# A nanobody at the surface of a RelE/ParE toxin

How can a nanobody cover a patch that mixes greasy side chains, exposed backbone and charges of both signs? Nonpolar groups gain from burial, while polar groups need partners to replace the water they lose. A site on a bacterial RelE/ParE family toxin, from a type II toxin-antitoxin system, poses this problem.

Target sequence: MQWRVAETRKVEKQLRRLPKNIQLIYRGLCDDIEQGGPTPFGWDSRPLKGYEDHYRITLAKKYRVIIHVVSPSIIVVKVAHRKDVYR

Starting nanobody: EVQLVESGGGLVQPGGSLRLSCAASGFDVDLYAMAWFRQAPGKEREGVSGITSYSDFTYYADSVKGRFTISSDNAKNTVYLQMNSLRPEDTAVYYCARSSSYRSKGLRPEDWAYWGKGTLVTVSS

Here is the predicted structure of the unmutated complex.
Amino acid sequence: MQWRVAETRKVEKQLRRLPKNIQLIYRGLCDDIEQGGPTPFGWDSRPLKGYEDHYRITLAKKYRVIIHVVSPSIIVVKVAHRKDVYR
Amino acid sequence: EVQLVESGGGLVQPGGSLRLSCAASGFDVDLYAMAWFRQAPGKEREGVSGITSYSDFTYYADSVKGRFTISSDNAKNTVYLQMNSLRPEDTAVYYCARSSSYRSKGLRPEDWAYWGKGTLVTVSS
């Protein structure tokens, strides 16, 4: 199955505020998601409690990526510091 | 310059424990995939364990699950391999490796770019 990652404009703004190395790690995550789906090997990806077809992925220890799976698309809906991810 | 220096190998009896260290310089261990590999005499290099500190993910070869634990100390820029319940078949030179990119890697040696010189572990009665 071939997955496609999409981002909202809000997420694009969130990404630009992150340090450059974190942005590169994020792009690596997107590549791995396109190859392996919403729980790609090598990434801590867990179902988001209370939400169907949503996953929370750890990025650079203190950041979280929230995705919504709408097969074959995976929509990145939030990138935030772990303390802010549910705001 | 990327450098990886393994230490902590030695001679241990079956059932014993050792902790290997991989001191890294020239990069931050928490920004790359890191792994331990091993090579026994006359055999091919095989993956043992990997860690992606930037995603809090660890993984292990089936032969070592439940006995070995990989970890990192980012303040010391060091990756560890705690080896418990050692067996004679664990005898090998153990190598630390770093990926060439920010992507995750499995336990195939050809997917890894930077290697230490290794530390010998001998498990013998």

All structures and effects here come from comparing computer-predicted interfaces, not from measurement. Numbering runs sequentially along each chain, without an antibody scheme. Each design is made from, and compared with, the best so far, called the parent sequence.

## The CDR loops and their edges

Problem: Is complex formation favoured or disfavoured by D111N in CDR3?

Solution: Disfavoured, in the prediction. Binder Asp111 has no stable contact with the target, yet the Asn variant cannot be placed reliably. The contacts do not explain this loss.

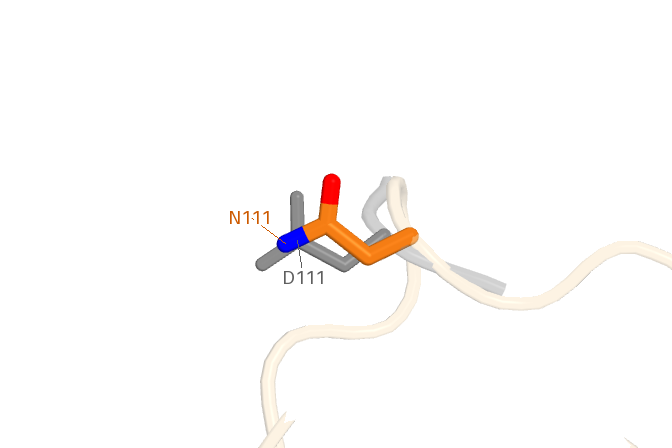
D111N, with no target residue near enough to draw; close-ups show old side chains in gray, new ones in orange and target residues in blue. These views use one predicted model apiece and draw its polar contacts as dashes; the text counts only contacts that most of the models share.

Problem: Would you keep a design combining T52G in CDR2 with Y102F and S104R in CDR3?

Solution: Drop it; predicted binding suffers. In the parent sequence, Thr52 hydrogen-bonds to the backbone of target Gly42, Tyr102 rests against target Leu24 and Ile25, and Ser104 hydrogen-bonds to target Asp32 and the Phe41 backbone. The variant has no dependable pose, and no single swap can be blamed.

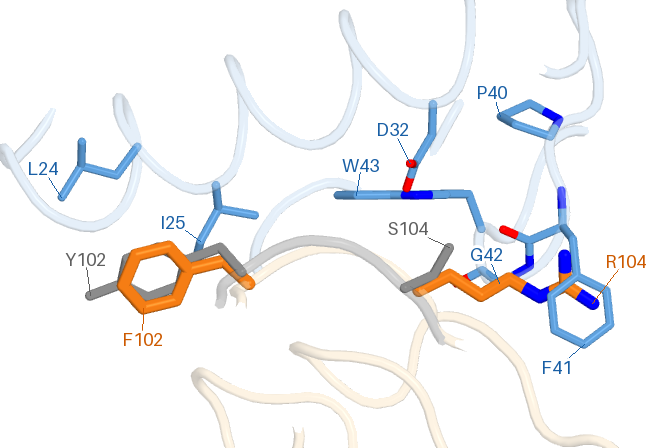
Y102F and S104R overlaid on the parent pose, near target Leu24, Ile25, Asp32 and Phe41.

Problem: Will the target be bound less tightly after S53P in CDR2?

Solution: Yes, less tightly, as modelled. Binder Ser53 only grazes target Lys61, but with Pro the docking becomes uncertain. Proline restricts the backbone and may distort this loop.

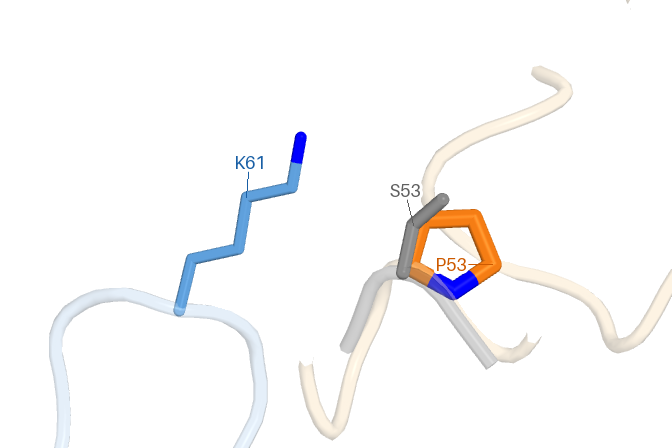
S53P beside target Lys61.

Problem: Can I order L31Q, in CDR1, without worrying about losing binding?

Solution: No, binding is expected to drop. Binder Leu31 brushes target Asn21 and Ile25, while Gln yields no trustworthy complex. A polar amide may be a poor neighbour for that isoleucine.

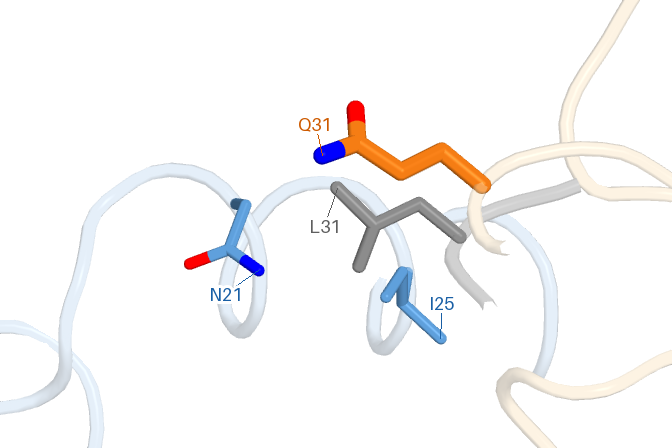
L31Q beside target Asn21 and Ile25.

Problem: Does D28E in CDR1 favour or disfavour complex formation?

Solution: Neither; predicted binding is about the same. The swap preserves the charge, and neither acid holds a steady target contact. It is not carried forward.

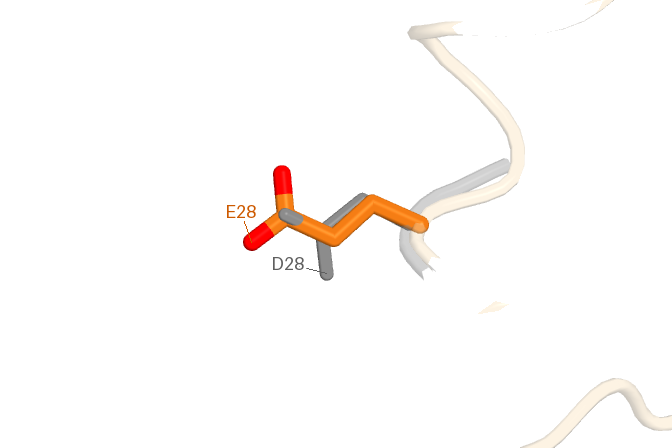
D28E, with no target residue close enough to draw.

## The aromatic patch and the acidic helix

Problem: Would you keep or drop the CDR2 variant Y54R?

Solution: Drop it; computed binding weakens. Binder Tyr54 lies against target Ile25 and Trp43 and shares a backbone-to-backbone hydrogen bond with target Ala60. Arg leaves the pose unresolved, probably because a flexible, charged chain replaces a ring on nonpolar surface.

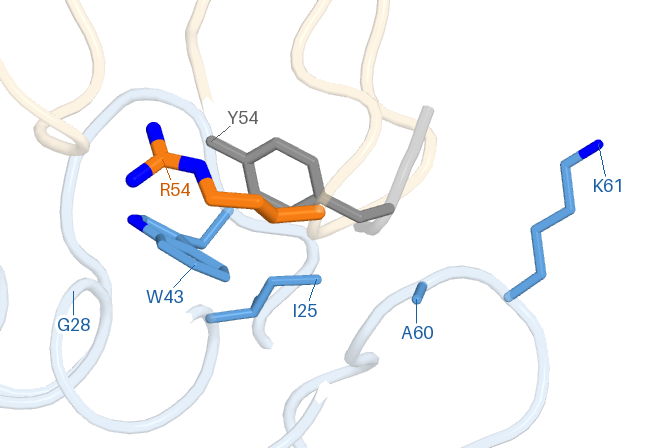
Y54R near target Ile25, Trp43 and Ala60.

Problem: Will R103Y in CDR3 loosen the hold on the target?

Solution: Yes, the predicted hold is looser. Binder Arg103 meets Gly28 and Asp31 of the target helix and forms a salt bridge with its Asp32. Tyr gives no reliable arrangement, plausibly because it cannot complement those acids with a positive charge.

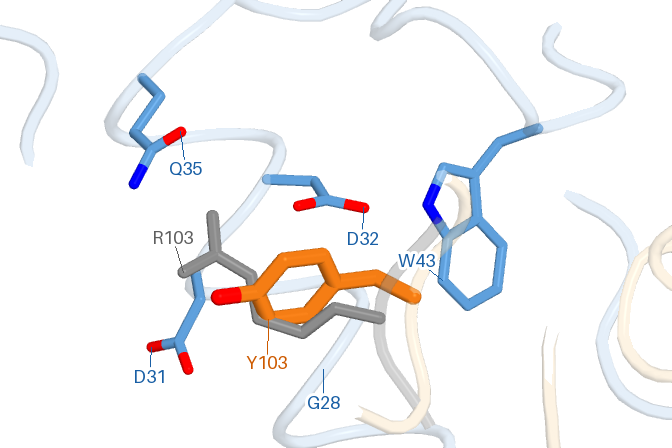
R103Y near target Gly28, Asp31 and Asp32.

Problem: Can I order G106V, in CDR3, and expect to retain binding?

Solution: No, modelled binding falls. Binder Gly106 just reaches target Phe41, and the Val variant has no clear placement. A branched side chain may crowd the loop or prevent a turn that glycine allows.

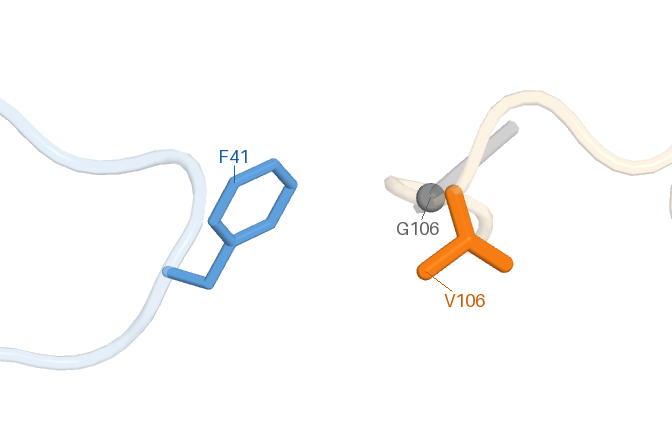
G106V beside target Phe41.

Problem: Is complex formation favoured or disfavoured by S104K in CDR3?

Solution: Disfavoured, by prediction. Binder Ser104 nestles against target Gly42 while hydrogen-bonding to target Asp32 and the Phe41 backbone. Lys produces no convincing pose despite the nearby acid, so it may be too long for this space.

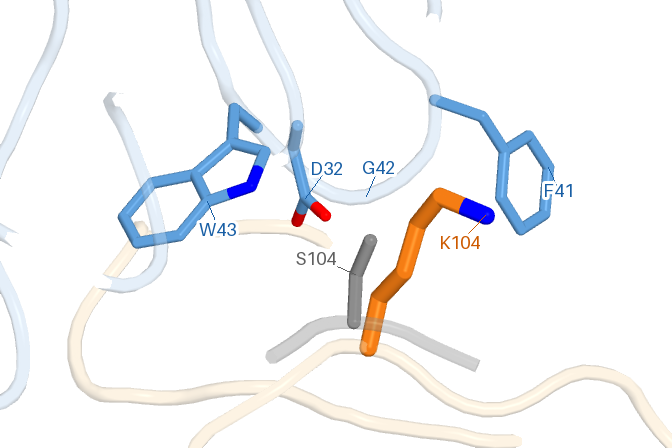
S104K among target Asp32, Phe41, Gly42 and Trp43.

## CDR1 and the neighbouring loops

Problem: Would you keep a design with D28E and D30E in CDR1 plus S53G in CDR2?

Solution: Keep it; predicted binding improves greatly, and it replaces the starting design as the parent sequence. Neither Asp has a steady contact, whereas binder Glu28 grazes target Asn21 and Glu30 leans on target Ala60, presumably through longer reach. Binder position 53 shifts its light touch from target Lys61 to Ala60.

Elsewhere, binder Leu31 settles onto target Asn21 and Ile25, while Tyr102 leaves target Ile25 and Ser104 loses its hydrogen bonds to target Asp32. This design alone cannot divide the credit among the swaps.

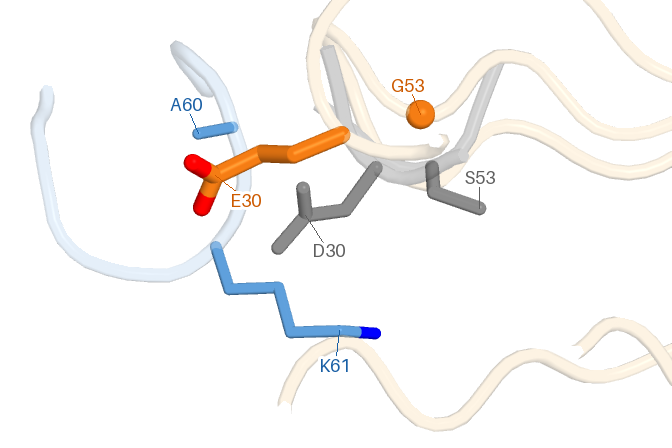
D30E and S53G near target Ala60 and Lys61.

Problem: Will the target be bound less tightly after V29I in CDR1?

Solution: No, more tightly in the prediction, so the swap joins the parent sequence. Neither Val nor Ile steadily touches the target, but binder framework Ser72 gains a hydrogen bond to target Lys61. The larger side chain may act indirectly by adjusting how the loop sits.

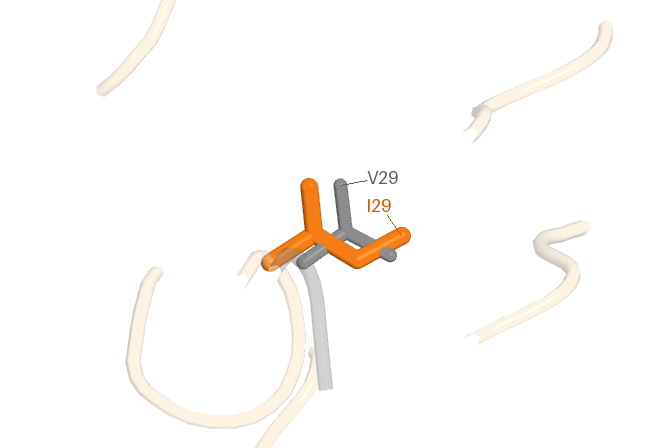
V29I, with no target residue within drawing range.

Problem: Can I safely order L31P, Y59H and R103E together, one swap in each CDR?

Solution: No, expected binding drops sharply. In the parent sequence, Leu31 contacts target Asn21 and Ile25, Tyr59 lies on target Phe41, and Arg103 forms salt bridges with target Asp31 and Asp32. The variant cannot be docked with confidence. Repulsion between Glu103 and those acids is plausible, but any of the swaps could contribute.

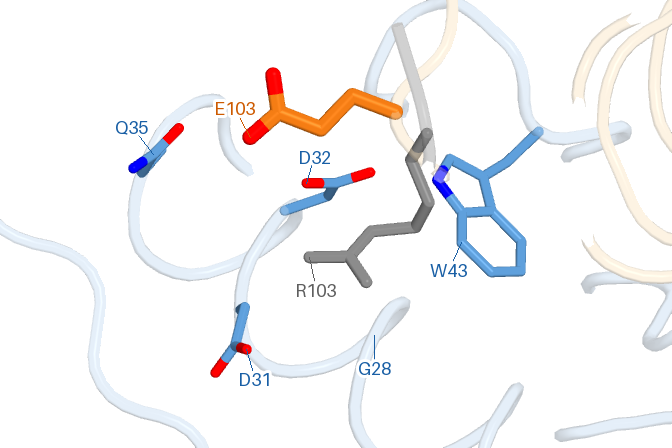
R103E overlaid on the parent pose, near target Gly28, Asp31 and Asp32.

## Around target Ile25, Trp43 and Ala60

Problem: Does Y54S in CDR2 favour or disfavour the complex?

Solution: It strongly disfavours the modelled complex. Binder Tyr54 covers target Ile25 and Trp43, and with Ser no dependable pose remains. Serine keeps a hydroxyl but is probably too small to span that surface.

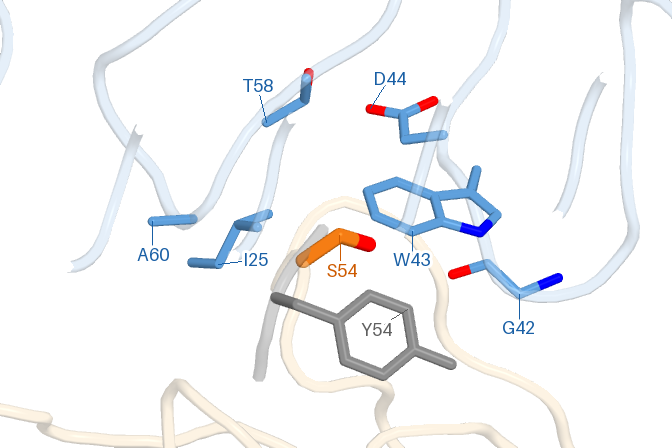
Y54S overlaid on the parent pose, near target Ile25, Trp43 and Ala60.

Problem: Would you keep or drop Y54E at the same position?

Solution: Drop it; predicted binding suffers badly. Trading the ring on target Ile25 and Trp43 for a carboxylate leaves the placement uncertain. Arg, Ser and Glu all lose, which points to the missing aromatic packing more than to any one charge.

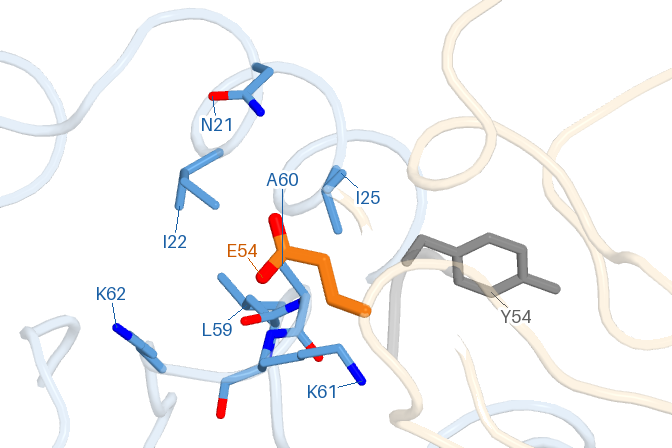
Y54E overlaid on the parent pose, near target Ile25, Ala60 and Lys61.

Problem: Will the target be held less tightly after E30D in CDR1?

Solution: Yes, less tightly, as computed. In the current parent sequence, Glu30 hydrogen-bonds to target Asn21 and rests on target Ala60. Asp keeps the bond but loses the packing. This isolated reversal suggests that the extra methylene of Glu matters.

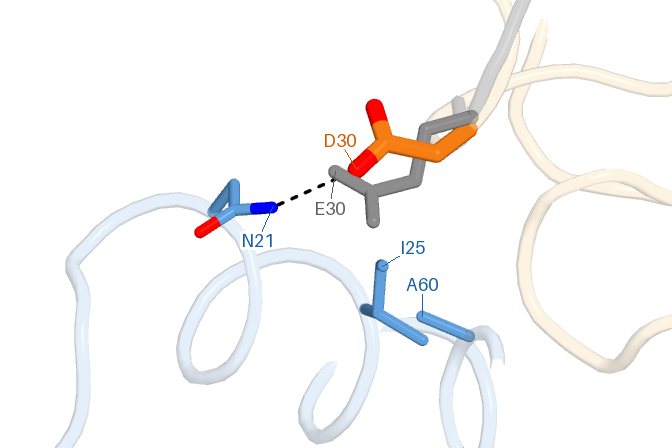
E30D near target Asn21, Ile25 and Ala60.

Problem: Can I order Y102S, in CDR3, without worrying about losing binding?

Solution: Yes, binding is predicted to improve, and the swap enters the parent sequence. Binder Tyr102 by now only skims target Leu24, and Ser makes no stable contact. Shedding an underused ring may help the loop settle, though the contacts do not explain the gain.

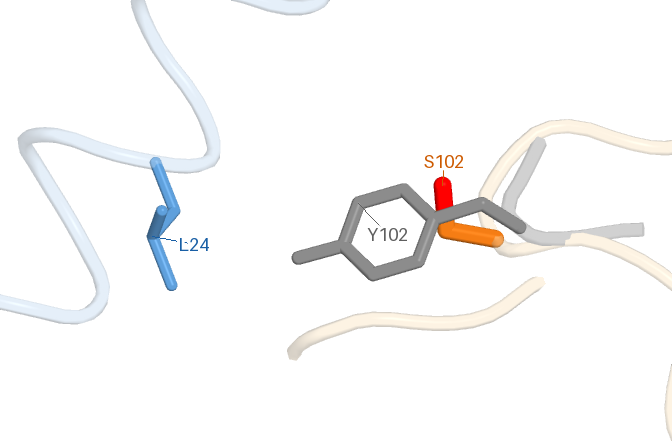
Y102S beside target Leu24.

Problem: Is complex formation favoured or disfavoured by S55D in CDR2?

Solution: Heavily disfavoured, in the prediction. Binder Ser55 tucks against target Trp43 and hydrogen-bonds to the backbone of target Asp44 and Thr58. Asp yields no reliable complex, perhaps because it buries a charge and its side chain cannot donate a hydrogen bond.

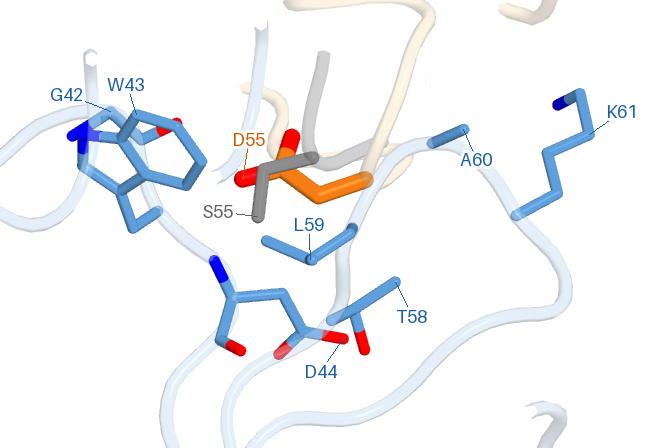
S55D overlaid on the parent pose, near target Trp43, Asp44 and Thr58.

## The whole interface

The best design carries D28E, V29I, D30E, S53G and Y102S. Its interface is modelled with confidence, and its predicted binding is far better than that of the starting nanobody.

Final sequence: EVQLVESGGGLVQPGGSLRLSCAASGFEIELYAMAWFRQAPGKEREGVSGITGYSDFTYYADSVKGRFTISSDNAKNTVYLQMNSLRPEDTAVYYCARSSSSRSKGLRPEDWAYWGKGTLVTVSS

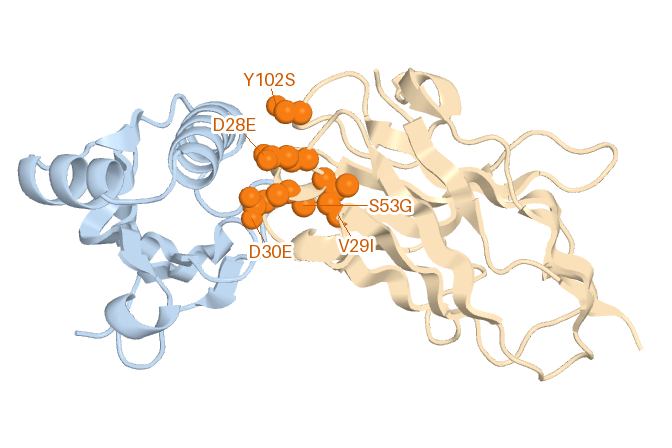
The final complex, with the target pale blue, the binder pale orange and side chains that differ from the start as orange spheres.

The predictions favour an aromatic CDR2, with binder Tyr54 on target Ile25 and Trp43, and Phe57 and Tyr59 around target Phe41. Beside these rings, the small hydroxyl residues Thr52 and Ser55 bond to target backbone. Of these positions, only 54 and 55 are tested by single swaps.

Around that core, the modelled interface pairs opposite charges: binder Arg103 with target Asp31 and Asp32, binder Lys105 with target Asp32, and binder Asp56 with target Lys61, although the latter two pairs are untested. In CDR1, the predictions prefer Ile at 29, the longer acid Glu at 30 and nonpolar Leu at 31. In CDR3, they prefer Ser to Tyr at 102 once the other retained swaps are present.

They argue against small or charged replacements for binder Tyr54, an acid at 55, proline at 53, bulky side chains at 104 or 106, and removing the charge at 103 or 111.